The target is a helix-turn-helix transcriptional regulator from Betaproteobacteria: MPPSIKPSDAQQRFASNMRRIRLAKNLTQEKVAEAADLHVNYISSVERAKRNISIRNIERIAIALDVPMSVLLMDEQEAQHTPAPLPASNPSKGP

The starting binder is an antibody Fv: VH: QVQLQQSGPRLVRPSQTLSLTCAISGDSVSNIYSRWSWIRQSPSRGLEWLGRTWYLSKWHNEYAVSVKSRITVNPDTSRNQFTLQLNSVTPEDTALYYCARTEHPYHSSGFFYWGQGTLVTVSS VL: QSALTQPASVSGSPGQSITISCTGTSSDGKINIFVTWYQQHPDKAPKVLLYYVNRRPSGVSSRFSGSKSGNTASLTISGLQAEDQADYHCSSVGSGMTTVFGGGTKLTVL

A model of the two together, with the target as the first chain:
Amino acid sequence: MPPSIKPSDAQQRFASNMRRIRLAKNLTQEKVAEAADLHVNYISSVERAKRNISIRNIERIAIALDVPMSVLLMDEQEAQHTPAPLPASNPSKGP
Amino acid sequence: QVQLQQSGPRLVRPSQTLSLTCAISGDSVSNIYSRWSWIRQSPSRGLEWLGRTWYLSKWHNEYAVSVKSRITVNPDTSRNQFTLQLNSVTPEDTALYYCARTEHPYHSSGFFYWGQGTLVTVSS
Amino acid sequence: QSALTQPASVSGSPGQSITISCTGTSSDGKINIFVTWYQQHPDKAPKVLLYYVNRRPSGVSSRFSGSKSGNTASLTISGLQAEDQADYHCSSVGSGMTTVFGGGTKLTVL
């Protein structure tokens, strides 16, 4: 299906995926901020889709959450249609 | 291939500091995709994870509650190694000590990379 | 006391199946989906057999399988062979992303 995604939709997608994974792993925003070496207000703003997050910070958050960056960038239809939401466990296997 | 080579003394007196070194080849201690741990093993307590160091923009550490007041794990980027310091040791700290490595996104999936082990005896 | 409880020893005859349990003992020693099983032969470092409860790394025989029910994880070895005689350890992730281990199980192949 061709997406109708706007630029702000990417921020919403990241925010939704990040929150889902963080909660599935039973992590607070403060713990993620500590692990990613980002301010907790930054993490909060990202999860509220208030920030145009850089690719470098996407990677730092992925490392902090122990998931591939691709999982944080899935759209709602991919999350519902292709892979199930990641459990509190680690999302995928591979190199 | 990543390899971990341990060094350090095998006998330490009570109340002194146990110091061990783990030299890394095939990876960098500052690689943002790697985390570096110390684990020990004794007949009475089995395997015990002690702590780790890892780099993402700054150095991070986590330590087991049981040793948190006495342990430091430090990276050494110039020698590409990391160290364990455990202060105020007692005979209860006698164990086989391992360094170990995990890699993203498998840091919670167990330790696939181990050093050769160093048996440390704490006694007078 | 270990954060996770394992039987001290188990035994079985060649060709049979055995199961080793791993049970959480406290809030800091809970069984979750980050369960890892290790096999350790004498004088060697532990080797990962299973992670995420039941995922096998490349090169690990399908005779090794895992499961989780509530606060207990299980390792099952089918078609028991002499080389399976070793120590087996479980681990899980504790609070603050720490690692906790069971006390270990010595498997004897009769």

The site is largely helical. One stretch of the target runs from Arg20 through Lys25 to Asp37, and another from Glu59 through the hydrophobic Ile63 into a loop carrying Asp66, Val67 and Pro68. The C-terminal region around Ala84 also lies close by. Binder residues carry H: for the heavy chain or L: for the light chain, target residues have no prefix, and numbering is sequential along each chain.

Every statement about binding here comes from a prediction, and the structures are likewise computed rather than measured. Each candidate is made from and compared with the parent sequence, meaning the best design so far.

Candidate 1 combines H:Y33L and H:L56I. In CDR-H1, H:Tyr33 hydrogen-bonds to Glu59 and lies against Glu59 and Ile63, while H:Leu56 in CDR-H2 rests on Arg60 and Ile63. Predicted binding is reduced. The complex cannot be modelled reliably, so the new contacts are unknown. Losing the tyrosine hydroxyl or changing the side-chain branching at position 56 could each be responsible.

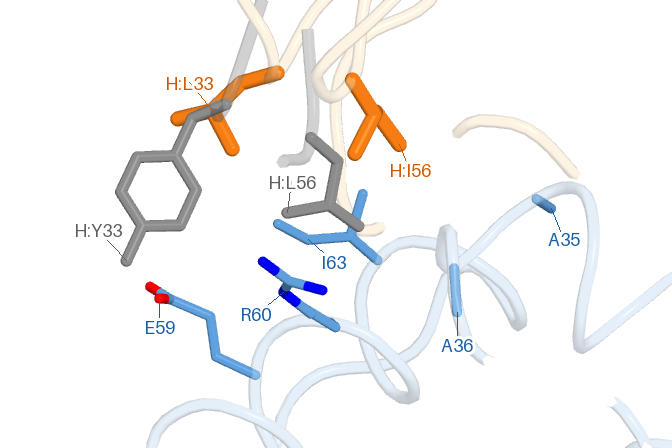
H:Y33L and H:L56I are shown near target Glu59, Arg60 and Ile63, with old side chains gray, new ones orange and target residues blue. Only one of the repeated predictions is pictured each time, with dashes for its possible hydrogen bonds; the text counts only contacts that most of the models share.

Candidate 2 pairs H:Y33D, at the tyrosine touching Glu59 and Ile63, with L:Y51R, at a framework residue with no steady target contact in this parent. It is a poorer predicted binder, and its placement on the target is uncertain. Aspartate would remove the ring from Ile63 and put a negative charge near Glu59, a plausible penalty, although the light-chain mutation may contribute.

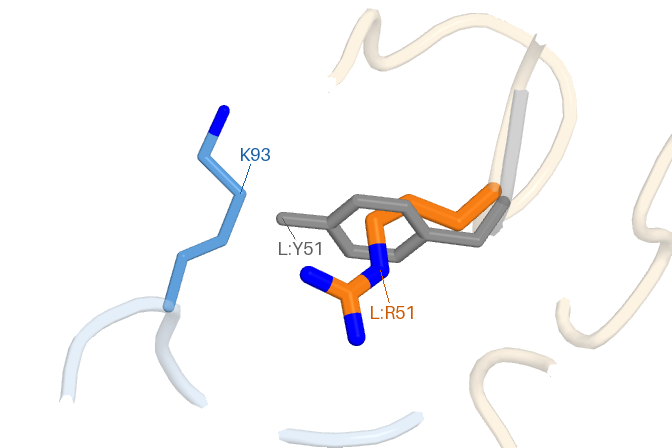
L:Y51R is shown with target Lys93, with the variant laid onto the parent's pose.

Candidate 3 again replaces the partner of Glu59 and Ile63 through H:Y33D, now with L:R55Y at a CDR-L2 residue that has no regular contact. Predicted affinity decreases, and no dependable structure emerges. Suspicion falls on the aspartate shared with candidate 2, though neither candidate isolates it.

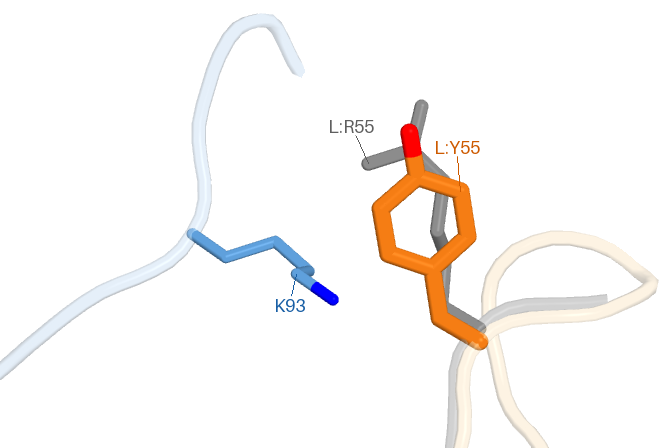
L:R55Y appears with target Lys93, with the variant superimposed on the parent's pose.

Candidate 4 carries H:Y106S in CDR-H3, where H:Tyr106 hydrogen-bonds to Asp66 through its own backbone. Predicted binding is improved, and this becomes the parent sequence. H:Ser106 keeps the same bond, which needs no particular side chain. That contact does not explain the gain, but a smaller residue may let the loop settle more easily.

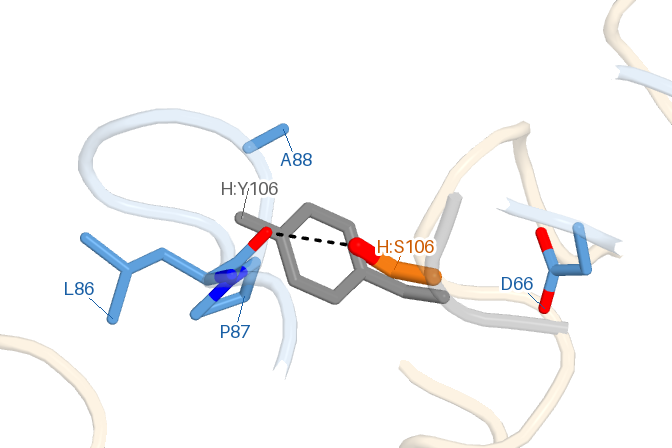
H:Y106S is shown near target Asp66, Leu86, Pro87 and Ala88, with the old binder laid onto the new pose.

Candidate 5 introduces H:W54V in CDR-H2 and L:M97I in CDR-L3. H:Trp54 sits against Ala35, and L:Met97 against Leu27. The candidate is predicted to bind more weakly, with no trustworthy geometry to inspect. Both replacements are shorter and branch at the beta carbon, so either may fail to reach its hydrophobic partner.

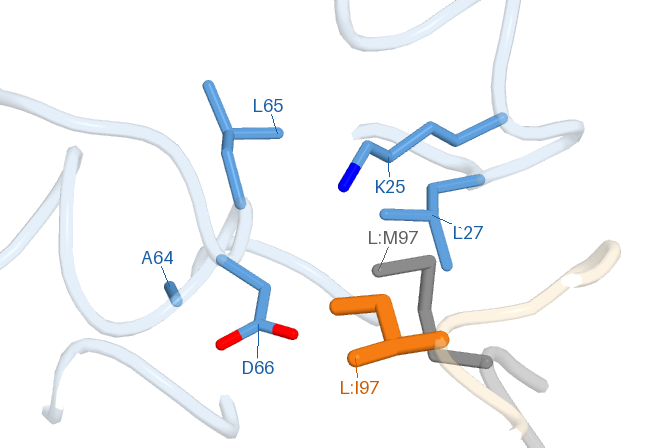
L:M97I is drawn with target residues including Lys25, Leu27 and Ala64.

Candidate 6 makes the mutation H:S108E, at a CDR-H3 serine whose backbone hydrogen-bonds to Asp66. Predicted binding is essentially unchanged, and the parent sequence stays. The glutamate finds no lasting partner, and the binder shifts. H:His104 gains hydrogen bonds to the backbones of Ala62 and Ile63, and H:His107 meets Ala88, while L:Tyr51 loses a contact it had acquired with Pro87. Gains and losses may roughly cancel.

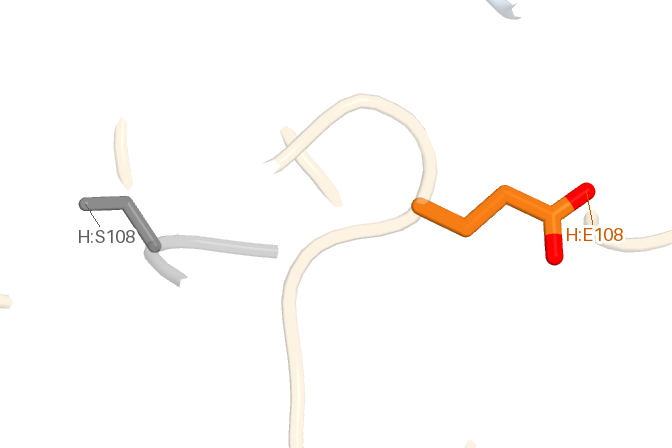
H:S108E is shown with the old binder laid onto the new pose and no target residue near enough to draw.

Candidate 7 tests H:R35L in CDR-H1. The arginine hydrogen-bonds to the backbone of Ile63. Predicted affinity decreases sharply, and the binder can no longer be placed with confidence. This single mutation accounts for the loss, probably because leucine has neither arginine's reach nor its hydrogen-bond donors and positive charge.

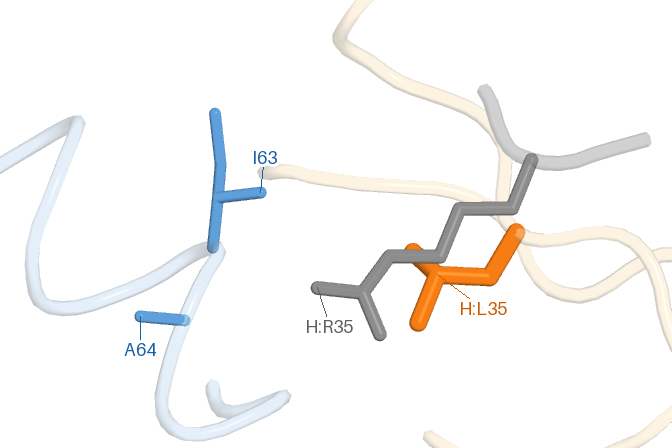
H:R35L is shown beside target Ile63 and Ala64.

Candidate 8 joins H:I32F in CDR-H1 to L:Y52M in CDR-L2. H:Ile32 touches Ile63, and L:Tyr52 lies along Ala84 and Pro85. The result is a poorer predicted binder. In a shifted pose, H:Phe32 still touches Ile63, but L:Met52 holds no steady contact. H:Ser57 gains a hydrogen bond to Asp37, and L:Tyr51 leaves Pro87. Lost packing on the target's C-terminal region or extra bulk beside Ile63 could explain the decline.

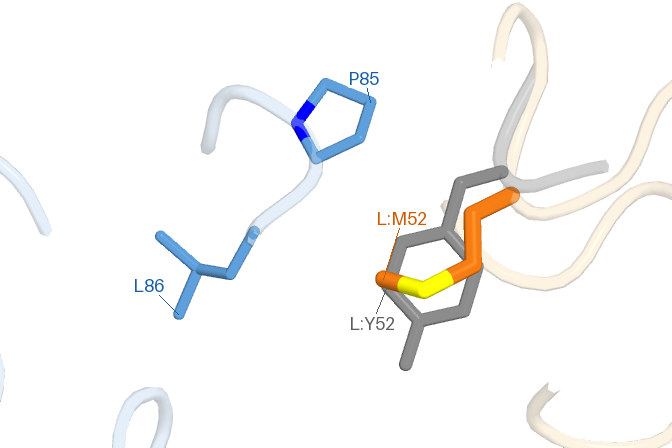
L:Y52M is shown near target Pro85 and Leu86, with the old binder placed on the new pose.

Candidate 9 changes the same neighbour of Ile63 on its own, with H:I32W. Predicted binding is reduced. The model is too uncertain to show new contacts, but an indole ring may be too large for this space, which would also fit the phenylalanine result.

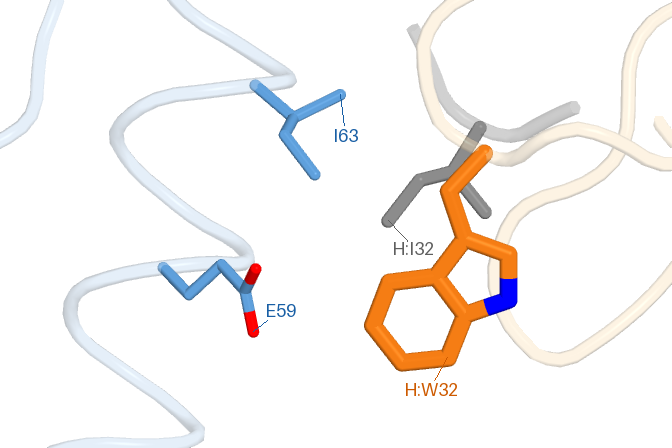
H:I32W is drawn next to target Glu59 and Ile63.

Candidate 10 combines H:I32V, again beside Ile63, with H:H104L in CDR-H3. H:His104 contacts Ile63, Asp66 and Val67, and hydrogen-bonds to Asp66 and the Val67 backbone. Predicted affinity stays about level, so neither mutation is kept. Both new residues preserve the packing, but the histidine's hydrogen bonds disappear. As the binder shifts, L:Phe34 reaches Ile21, L:Val93 reaches Lys25 and L:Ser95 hydrogen-bonds to Asn26. These light-chain contacts may make up the difference.

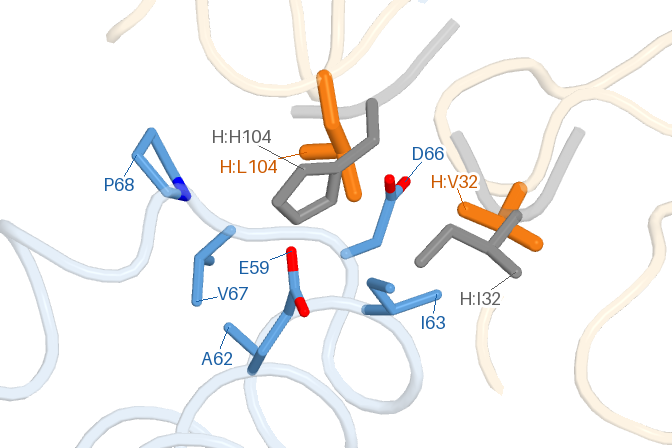
H:I32V and H:H104L are shown among target residues including Ile63, Asp66 and Val67.

Candidate 11 pairs H:I32V with H:R35F. The original residues engage Ile63 by packing and by a hydrogen bond to its backbone, respectively. This is a far poorer predicted binder, without a reliable bound structure. Valine was tolerated in candidate 10, so the likelier cause is the loss of arginine. Like leucine, phenylalanine has no side-chain donor to offer a backbone carbonyl.

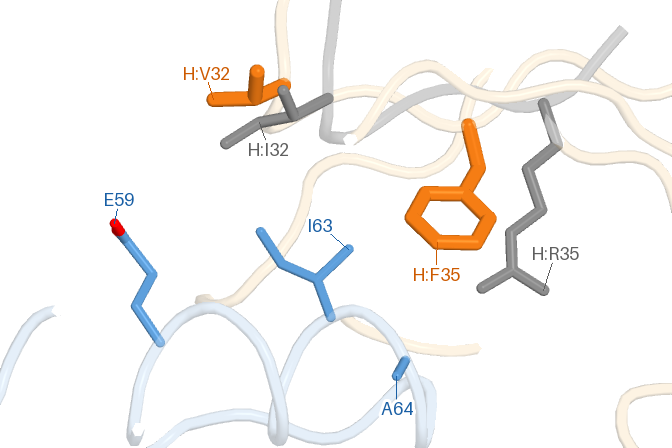
H:I32V and H:R35F appear with target Glu59, Ile63 and Ala64.

Candidate 12 isolates H:L56I, at the leucine resting on Arg60 and Ile63. It is predicted to bind more weakly, and its contacts cannot be assigned. Leucine and isoleucine are isomers, so shape is a likelier cause than hydrophobicity. It also follows that the loss in candidate 1 cannot simply be charged to H:Y33L.

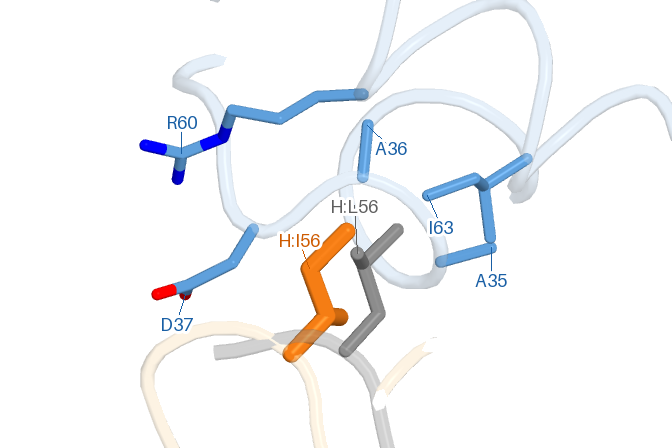
H:L56I is shown with target residues including Ala36, Arg60 and Ile63.

Candidate 13 brings together H:H104N and L:I33E. The histidine packs with Ile63, Asp66 and Val67 and hydrogen-bonds to the latter two, whereas L:Ile33 in CDR-L1 has no consistent partner. Predicted affinity increases greatly, and both mutations enter the parent sequence. L:Glu33 forms a salt bridge with Arg20, while H:Asn104 keeps the packing on Val67 and the bond to its backbone. Elsewhere, H:Trp54 gains Ile63, L:Phe34 gains Ile21 and L:Val93 gains Lys25, while L:Tyr51 loses Pro87. A new charge pair from a previously idle position is an attractive explanation, but the two mutations cannot be credited separately.

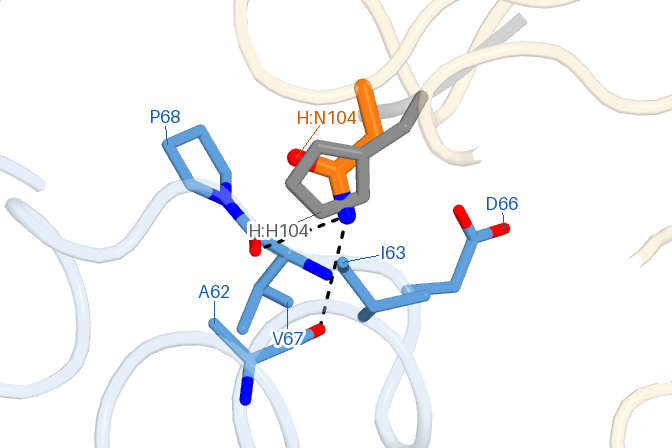
H:H104N is drawn near target Ile63, Asp66, Val67 and Pro68.

Candidate 14 carries H:P105M in CDR-H3 and L:V93P in CDR-L3. H:Pro105 lies against Pro68, and L:Val93 against Lys25. It is predicted to bind more tightly and becomes the parent sequence. H:Met105 only grazes Pro68, and L:Pro93 stays on Lys25. The pose shifts, bringing H:Ser108 onto Val67 and both L:Asn32 and L:Phe34 onto Ala24. H:Asn104 gives up its bond to the Val67 backbone, and packing is lost between H:Ser108 and Asp66 and between L:Ser95 and Asn26. Because proline restricts the backbone, removing one and adding another may help by reshaping the loops.

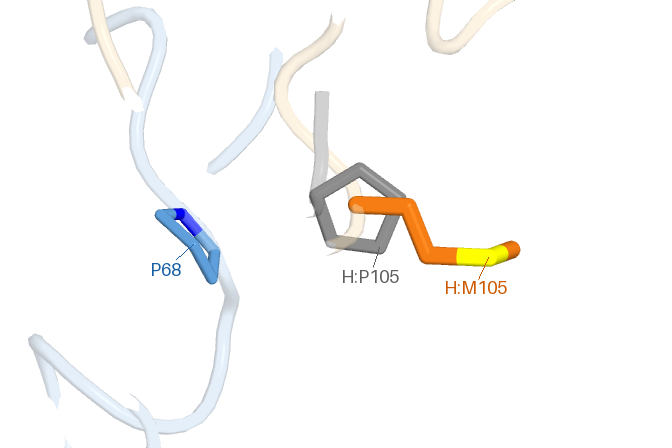
H:P105M is shown beside target Pro68.

Candidate 15 applies H:L56I to this parent, in which the leucine contacts Ala36, Arg60 and Ile63. Predicted binding is greatly reduced. Isoleucine retains only Ile63, and the binder moves. H:Trp54 leaves Ala35 and H:Lys58 loses its salt bridge with Glu34. A new salt bridge from H:Glu62 to Lys31 and a hydrogen bond from H:Ser109 to Lys25 apparently do not compensate. In both backgrounds where it is tested alone, branching at the beta carbon seems to fit poorly here.

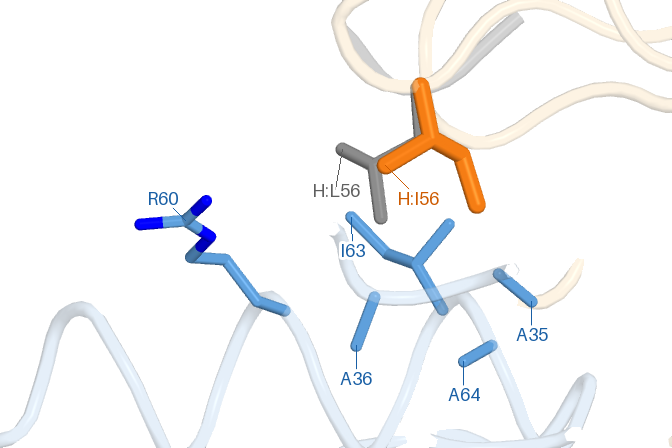
H:L56I appears among target Ala35, Ala36, Arg60, Ile63 and Ala64.

Candidate 16 combines L:R55K and L:S95T. In this parent, L:Arg55 touches Ala84, and L:Ser95 in CDR-L3 hydrogen-bonds to Asn26. Predicted binding is about the same, and the parent sequence is retained. The lysine makes no persistent contact and the threonine merely brushes Asn26, which suggests that the original interactions contribute little.

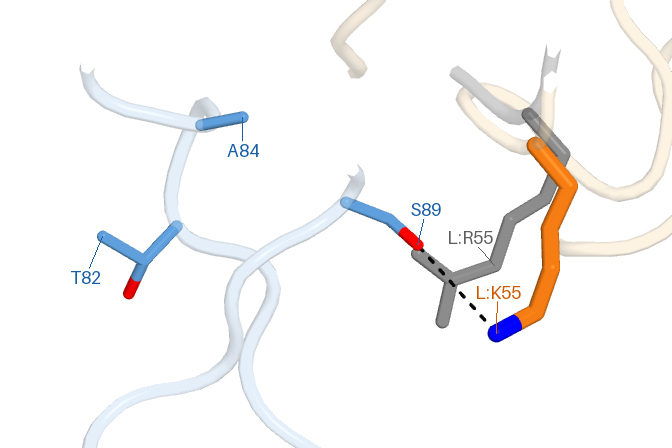
L:R55K is drawn with target Thr82, Ala84 and Ser89.

The best design overall is candidate 14, a far better predicted binder than the start, with a confidently modelled interface. It carries H:H104N, H:P105M, H:Y106S, L:I33E and L:V93P.

Its sequence is: VH: QVQLQQSGPRLVRPSQTLSLTCAISGDSVSNIYSRWSWIRQSPSRGLEWLGRTWYLSKWHNEYAVSVKSRITVNPDTSRNQFTLQLNSVTPEDTALYYCARTENMSHSSGFFYWGQGTLVTVSS VL: QSALTQPASVSGSPGQSITISCTGTSSDGKINEFVTWYQQHPDKAPKVLLYYVNRRPSGVSSRFSGSKSGNTASLTISGLQAEDQADYHCSSPGSGMTTVFGGGTKLTVL

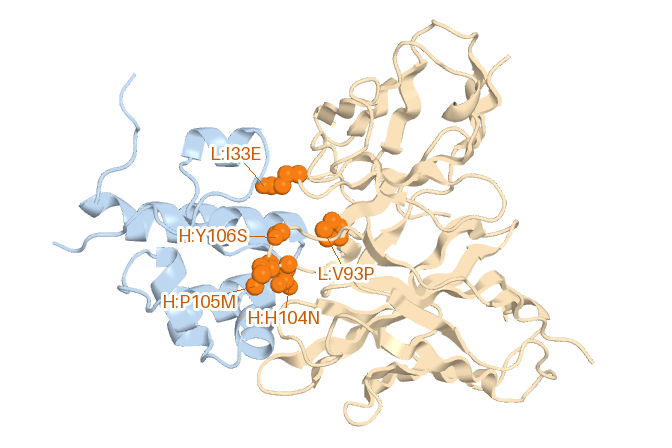
The whole final complex is shown with the target pale blue, the binder pale orange and the side chains that differ from the start as orange spheres.

Against this target, the predictions favor a heavy chain that surrounds Ile63 with well-fitted hydrophobic side chains and satisfies the polar groups nearby. The clearest requirements are H:Arg35, which in the final model bonds to the backbones of Ile63 and Ala64 and forms a salt bridge with Asp66, and H:Leu56, which fits among Ala36, Arg60 and Ile63. Heavy-chain position 32 suits a modest aliphatic residue. The aromatic H:Tyr33 and H:Trp54, and the long L:Met97 on Leu27, appear worth keeping, although each was changed only alongside another mutation.

In CDR-H3, which meets Asp66 and Val67, the predictions favor the small H:Ser106. They also favor two pairs of changes: H:Asn104 with the acidic L:Glu33 facing Arg20, and H:Met105 with L:Pro93 against Lys25. The light-chain contacts with Asn26 and Ala84 seem to tolerate conservative mutations. The predictions argue against a nonpolar replacement for H:Arg35, isoleucine in place of H:Leu56, a bulky aromatic in place of H:Ile32 and, less certainly, an acid facing Glu59 in place of H:Tyr33.